Shaping a nanobody against a ribonuclease P protein

We begin with a nanobody of 116 residues, modelled against helical, strand and loop residues of the ribonuclease P protein component from an unclassified Oleiphilus.

The target sequence is: MTETSDKTFPKSIRLLNAKDYSEVFSSVDIKISTQFFLCLARKRHDTNPRLGIIVAKKNVRLAVNRNRVKRLLRESFRHHKQDIPSYDIVLLAKHSSNQAEAEKISKELQYVWRKLKQKAKS

The starting nanobody is: QVQLQESGGGLVQAGGSLRLSCVASGRTSDLQLMVWFRQAPGKERKFVAAILGDFTVYAESVKGRFTISRDNAKNTVHLQMNSLKPEDTAVYYCHSFDFELEEDYWGKGTQVTVSS

Backbone model:
């Protein structure tokens, strides 16, 4: 059974606008930095997490590479959603993610989700 | 250790402009996140604008009038404030986080006063 990317990353699990992002930046509860990503998260009072993805042209120049990084992020978030605590999450892709191997990115994202869960319980 | 120092505040007439700067000094790493807050007398500190890498976001009340920008070579972030209104009167604080050291930094603030 095959799903489109729109159906696997619906609006209900995304940060959609500047206000959503500014709410996270105004009160960041959890901060994680890894080789490929910066993660900022703010606790929600809702049942599901939401994800905002920042892949700047300055960090990842080619559109095909930006789309690849975004796809890997969305797939990892969707796959691990039941283990991700209910936070509004901003992930910024660093320049080092530009041509990183997909397997390395996926492993690092698993680490990010695990670290986020760990910090949420503290 | 990192110290944040704001500058560029002052008294200006409504409709005028000011440019605030926040300079990071001391032992520094790549400060990716910078947030400007402001606090009017007797009010809570409120979000104004943020820059994360090159991604920018603004409070609705300042969108279109304020511009945040970064000069990475000088470890400086600027807030260009145009079309100032009396409601913009506040102490403006810069706030940053060093992801490598996992440390938060706050400036001491700079006063902006907009007369009608």
């Amino acid at each position: 059974m095959t799903e489109t990317s729109d159906k696997t990353f619906p609006k209900s699990i995304r940060l959609l606008n500047a206000k959503d992002y500014s709410e996270v930046f105004s009160s960041v509860d959890i901060k994680i930095s890894t080789q490929f990503f910066l993660c900022l998260a703010r606790k929600r009072h809702d049942t599901n997490p939401r994800l905002g993805i920042i892949v700047a042209k300055k960090n990842v120049r080619l559109a095909v590479n930006r789309n690849r990084v975004k796809r890997l992020l969305r797939e990892s978030f969707r796959h691990h959603k039941q283990d991700i605590p209910s936070y509004d999450i901003v992930l910024l892709a660093k320049h080092s993610s530009n041509q990183a191997e997909a397997e390395k990115i996926s492993k690092e994202l698993q680490y990010v989700w695990r670290k986020l869960k760990q910090k949420a319980k503290s | 250790q990192v110290q944040l120092q704001e500058s560029g505040g002052g008294l200006v007439q409504a409709g005028g402009s000011l440019r605030l700067s926040c300079v990071a000094s001391g032992r520094t790493s790549d400060l990716q996140l910078m947030v400007w807050f402001r606090q009017a007398p007797g009010k809570e500190r409120k979000f104004v604008a943020a820059i994360l890498g090159d991604f920018t976001v603004y409070a609705e009340s300042v969108k279109g009038r304020f511009t945040i920008s970064r000069d990475n070579a000088k470890n400086t972030v600027h807030l260009q404030m145009n079309s100032l209104k009396p409601e913009d009167t506040a102490v403006y604080y810069c706030h940053s986080f060093d992801f490598e050291l996992e440390e938060d930094y706050w400036g001491k603030g700079t006063q902006v006063t907009v007369s009608s």

Every structure and outcome here is computed rather than measured, so treat each as plausible but unverified. Residues are numbered sequentially along each chain, with no antibody numbering scheme.

Of the nanobody's binding loops, CDR2 gathers Ala50, Leu52, Phe55 and Val57 around target Phe25, while its Asp54 forms a salt bridge with target Lys58. CDR1 sets Gln32 on target Leu38 and Leu33 on target Leu40. CDR3 reaches the same leucines with Phe99, and meets target Lys31 with Phe97 and Asp104. The framework's Phe37 and Phe47 rest on target Ser26. Each candidate is made from, and compared with, the best design so far, which we call the incumbent.

Would mutating Phe55 to Tyr help or hurt the interaction with the target? It is predicted to hurt. Either ring at this CDR2 position lies against target Tyr21, Phe25 and Ile54, so the contacts alone do not explain the loss. Perhaps the added hydroxyl is costly to bury among these largely nonpolar neighbours.

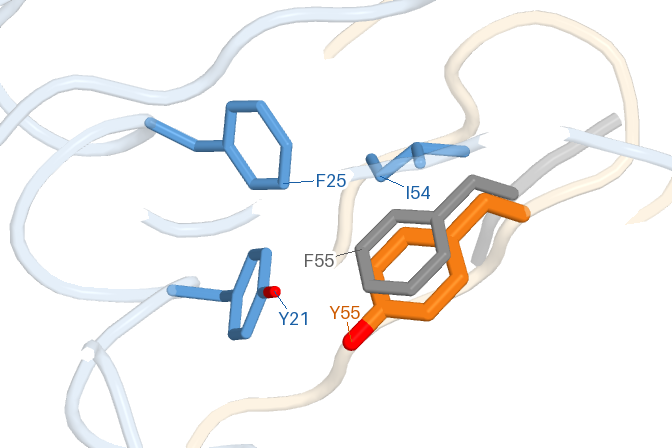
Phe55 to Tyr beside target Tyr21, Phe25 and Ile54, with the old side chain gray, the new one orange and target residues blue. Each close-up shows one of several predicted models, with close polar atoms joined by dashes; the description keeps to bonds found in a majority of the models.

Does Phe55 to Met undermine what the incumbent already does well? Yes, predicted binding suffers badly. Phenylalanine nestles against target Tyr21, Phe25 and Ile54, whereas the methionine candidate cannot be placed reliably. Methionine is hydrophobic too, which suggests that this site also needs the shape of a flat, rigid ring.

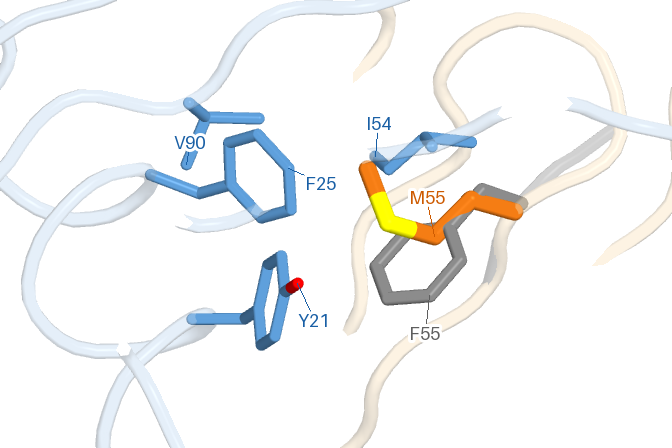
Phe55 to Met, overlaid on the incumbent's pose, with target Tyr21, Phe25, Ile54 and Val90.

Which better describes the Gly53 to Asn candidate, a stronger binder than the incumbent or a weaker one? A far weaker one, by prediction. This CDR2 glycine has no steady contact with the target, and with asparagine the binding arrangement becomes uncertain. A polar amide may be unwelcome here, though no contacts are available to confirm it.

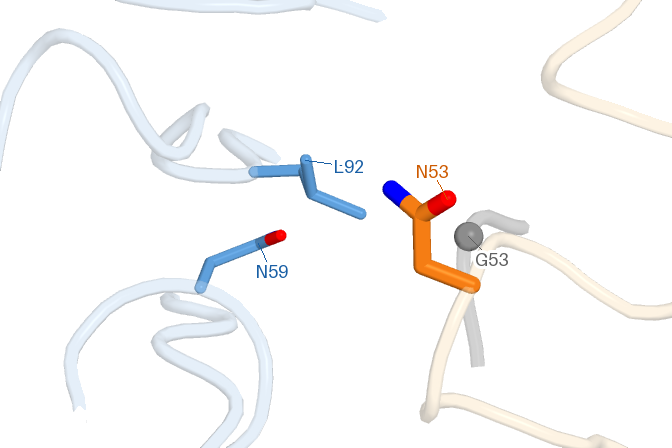
Gly53 to Asn, overlaid on the incumbent's pose, with target Asn59 and Leu92.

Where does the Phe97 to Gln candidate stand relative to the incumbent? Ahead in predicted binding, so it becomes the incumbent. In CDR3, the old ring leans on target Lys31, while the glutamine lies against target Val28.

The effects spread. Binder Leu31 picks up target Lys94 and binder Leu52 picks up target Leu38. Meanwhile binder Gln32 leaves target Leu38, binder Phe99 leaves target Ser33, and binder Asp104 loses its salt bridge to target Lys31. A slimmer, more flexible side chain may let the loops settle better, so the gain need not be local.

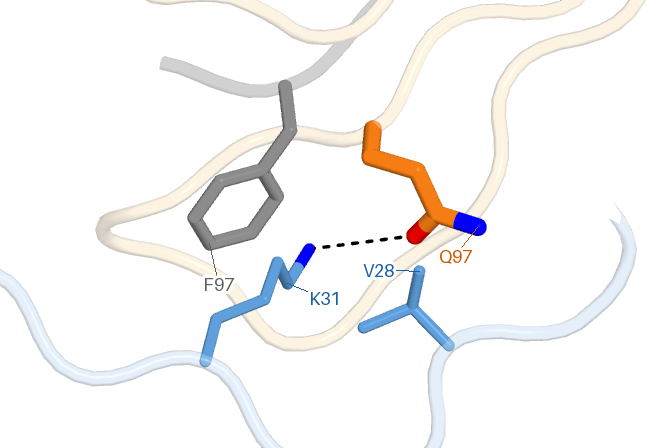
Phe97 to Gln with target Val28 and Lys31.

Can you tell me whether Leu33 to Ile gains or loses affinity? It loses a great deal of predicted affinity. In the incumbent, this CDR1 leucine touches target Phe25 and Leu40, but with isoleucine no dependable pose emerges. The two side chains are the same size, so branching next to the backbone is a plausible cause.

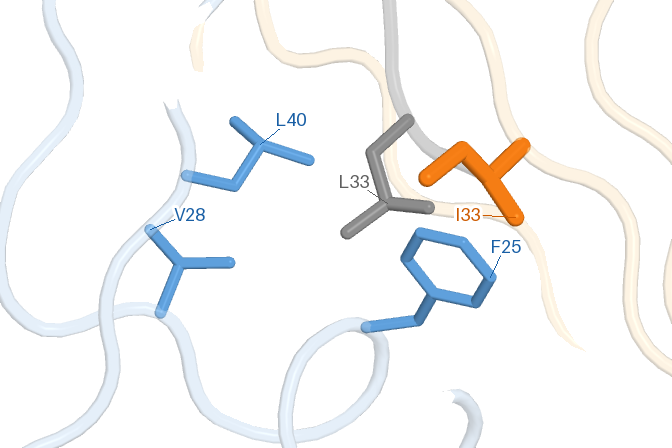
Leu33 to Ile with target Phe25, Val28 and Leu40.

Would Leu33 to Gln help or hurt? It hurts modelled binding severely. Leucine's contacts with target Phe25 and Leu40 again give way to an uncertain placement. Glutamine has no branch next to the backbone, but its amide is probably a poor partner for these oily residues. Both shape and polarity seem to matter.

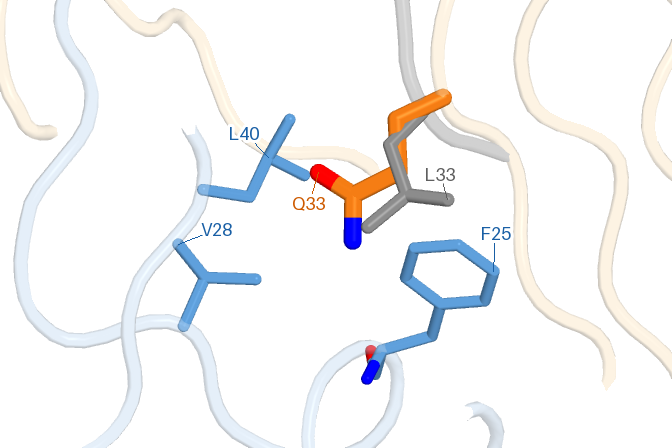
Leu33 to Gln, overlaid on the incumbent's pose, with target Phe25, Val28 and Leu40.

Does Asp54 to Arg undermine the incumbent's hold on the target? Yes, the predicted hold is much weaker. The CDR2 aspartate lies against target Lys58 and forms a salt bridge with it. Arginine only grazes that lysine, and the nanobody shifts position. The likely reason is that an attraction between opposite charges has become a repulsion.

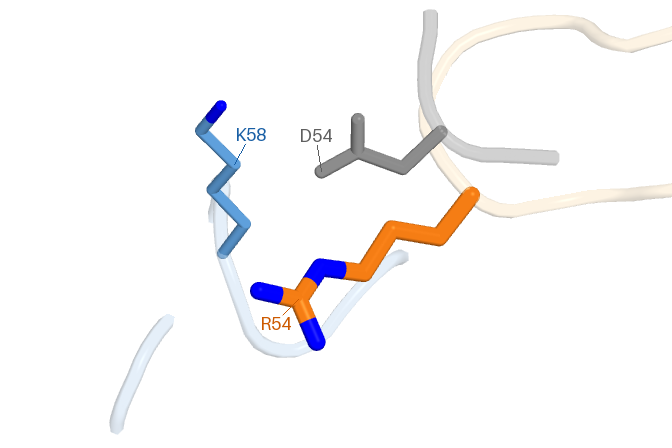
Asp54 to Arg with target Lys58.

Is the Met34 to Asp candidate a stronger binder than the incumbent, or a weaker one? It is predicted to be stronger, and Asp34 is carried forward alongside Gln97. Neither residue at this CDR1 position keeps a steady contact with the target. Nearby, binder Leu31 trades target Lys94 for target Leu38. An indirect adjustment of the loop is possible, but the contacts do not settle why the mutation helps.

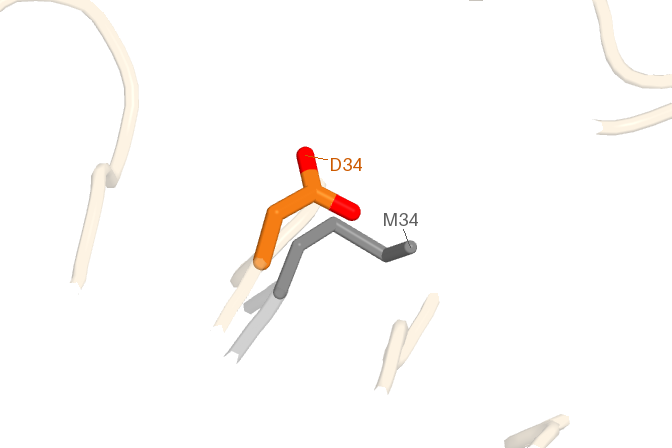
Met34 to Asp, with no target residue close enough to draw.

Where would you place Gly53 to Val relative to the incumbent? Ahead in computed binding, so Val53 joins Asp34 and Gln97. Where glycine offers no side chain, valine reaches target Ala56, Lys58 and Leu92, although binder Asp54 stops packing against that lysine. Recall that asparagine fares badly here. The space apparently suits a compact nonpolar group, which can meet alanine, leucine and the hydrocarbon stem of lysine without burying an amide.

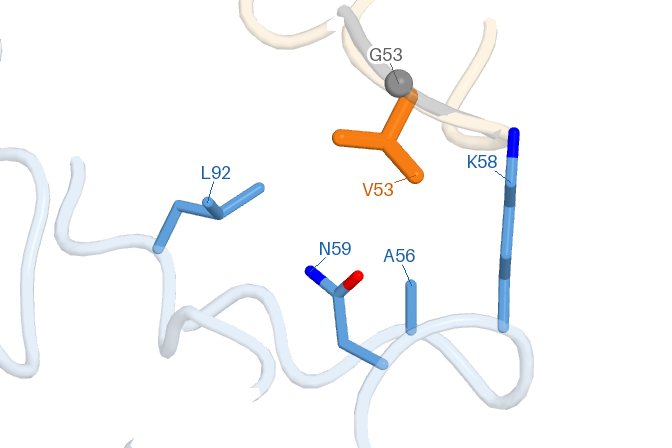
Gly53 to Val with target Ala56, Lys58, Asn59 and Leu92.

Does Leu52 to Phe gain or lose affinity for the target? It is expected to lose heavily. This CDR2 leucine spans target Phe25 on the helix and target Leu38 and Leu92 on the strands. Phenylalanine keeps the leucines but loses Phe25, suggesting that a broad ring cannot fit where the helix meets the strands.

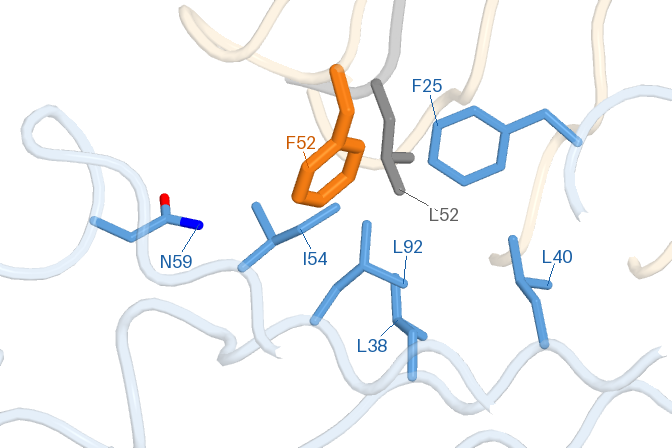
Leu52 to Phe with target Phe25, Leu38, Leu40, Ile54, Asn59 and Leu92.

Would Leu33 to Thr help the interaction or hurt it? It is predicted to hurt greatly. In the present incumbent the leucine rests on target Phe25, and so does threonine, leaving no lost partner to blame. Being shorter, more polar and branched next to the backbone, threonine may simply cover the ring less well.

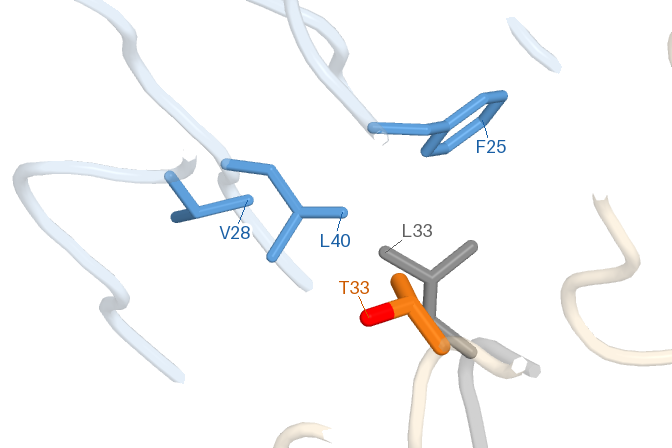
Leu33 to Thr with target Phe25, Val28 and Leu40.

With Asp34 and Val53 now in place, does Leu33 to Ile undermine the incumbent? Yes, it lowers predicted binding, though the setback is smaller than before. Isoleucine keeps target Phe25 and adds target Val28, Lys31 and Leu40. Binder Leu52, Asp54 and Phe99 gain target Leu40, Lys58 and Ile32 respectively, but binder Val53 loses target Lys58 and Leu92. The altered branching may unseat that valine. Notice that touching more residues need not mean fitting better.

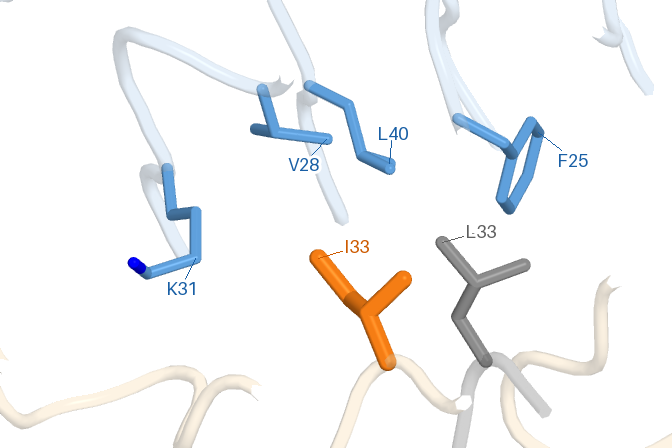
Leu33 to Ile with target Phe25, Val28, Lys31 and Leu40.

Which describes the Phe99 to His candidate, a stronger binder or a weaker one? A weaker one, as modelled. Both rings at this CDR3 position meet target Lys31, Leu38 and Leu40. Since the partners are unchanged, we can only infer that the smaller, more polar histidine is a poorer cover for the leucines.

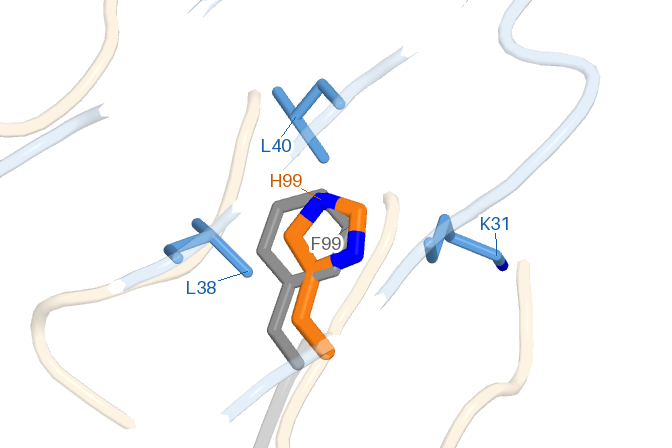
Phe99 to His with target Lys31, Leu38 and Leu40.

Where does Tyr58 to Thr stand against the incumbent? About level in predicted binding, and the incumbent keeps its tyrosine. Either side chain at this CDR2 position merely brushes target Ala18, which probably explains why losing a whole ring matters so little.

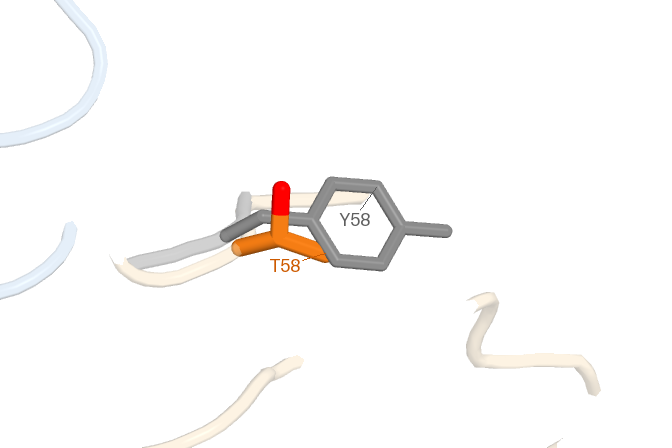
Tyr58 to Thr, with no target residue near enough to show.

Can you tell me whether Val57 to Gln gains or loses affinity? It loses computed affinity. In CDR2, valine sits on target Ala18, Ser22 and Phe25, along one face of the helix. Glutamine keeps target Ala18 and Phe25 but exchanges Ser22 for Tyr21. A short nonpolar side chain seems to match this face better than a long polar one.

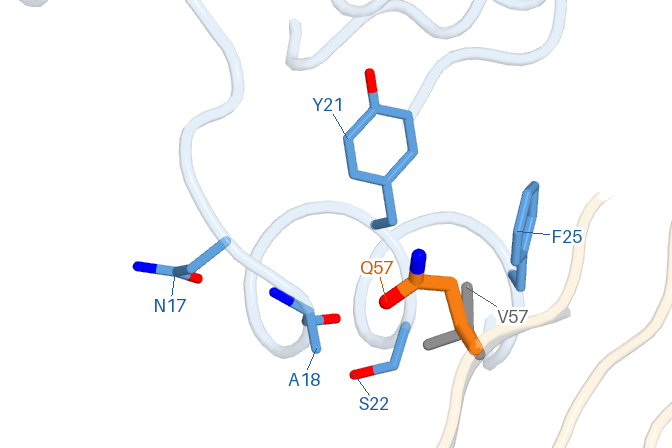
Val57 to Gln with target Asn17, Ala18, Tyr21, Ser22 and Phe25.

Would Leu52 to Trp help or hurt? It hurts predicted binding sharply. Like phenylalanine, tryptophan retains target Leu38 and Leu92 and gives up target Phe25. Its neighbours rearrange too: binder Val53 trades target Leu92 for Asn59, and binder Phe55 loses target Tyr21. Binder Asp54 gains contact with target Lys58 and a hydrogen bond to the backbone of target Lys57, which evidently do not compensate. Both aromatic replacements point to a limit on bulk here.

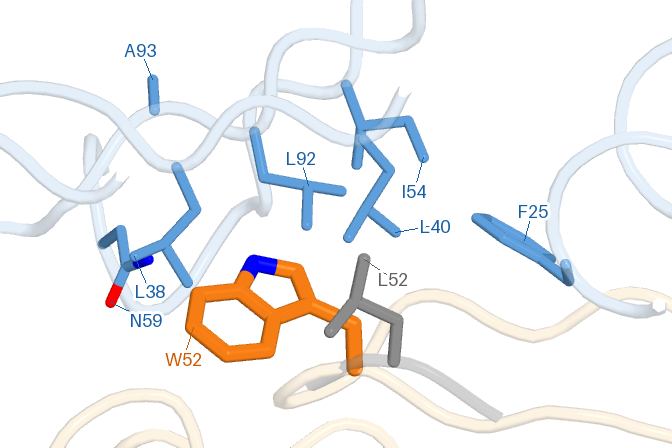
Leu52 to Trp with target Phe25, Leu38, Leu40, Ile54, Asn59, Leu92 and Ala93.

The best design overall therefore carries Met34 to Asp, Gly53 to Val and Phe97 to Gln. It is predicted to bind far better than the starting nanobody, and its interface is modelled with confidence.

Its sequence is: QVQLQESGGGLVQAGGSLRLSCVASGRTSDLQLDVWFRQAPGKERKFVAAILVDFTVYAESVKGRFTISRDNAKNTVHLQMNSLKPEDTAVYYCHSQDFELEEDYWGKGTQVTVSS

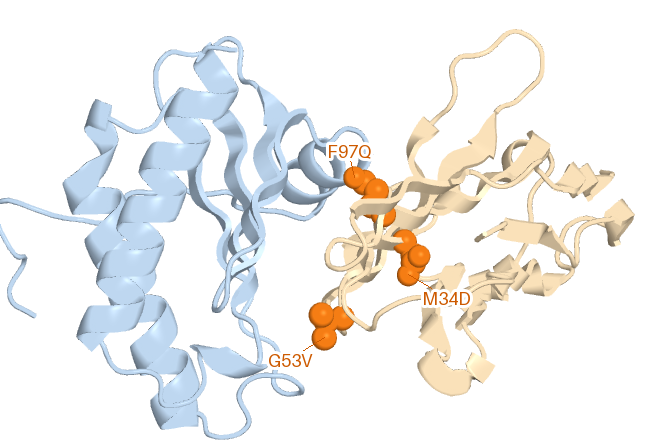
The whole final complex, with the target pale blue, the binder pale orange and the side chains that differ from the start as orange spheres.

So what does this target want from a binder? The predictions favor a closely fitted nonpolar surface over target Phe25 and the strand residues Leu38, Leu40 and Leu92. On the binder, that means leucines at 33 and 52, phenylalanines at 55 and 99, and compact valines at 53 and 57. Binder Leu31, Phe37, Phe47 and Ala50 complete the interface, though no mutation tests them.

The predictions also favor binder Gln97, which hydrogen bonds to target Lys31 in the final design, and binder Asp34, whose benefit remains unexplained. Binder position 58 accepts tyrosine or threonine. At binder position 54, near target Lys58, aspartate is preferred to positively charged arginine, although its salt bridge is not among the final contacts. Elsewhere on the binder, the predictions argue against aromatic bulk at 52, branching next to the backbone at 33, tyrosine or methionine at 55, and more polar side chains at 33, 53, 57 and 99.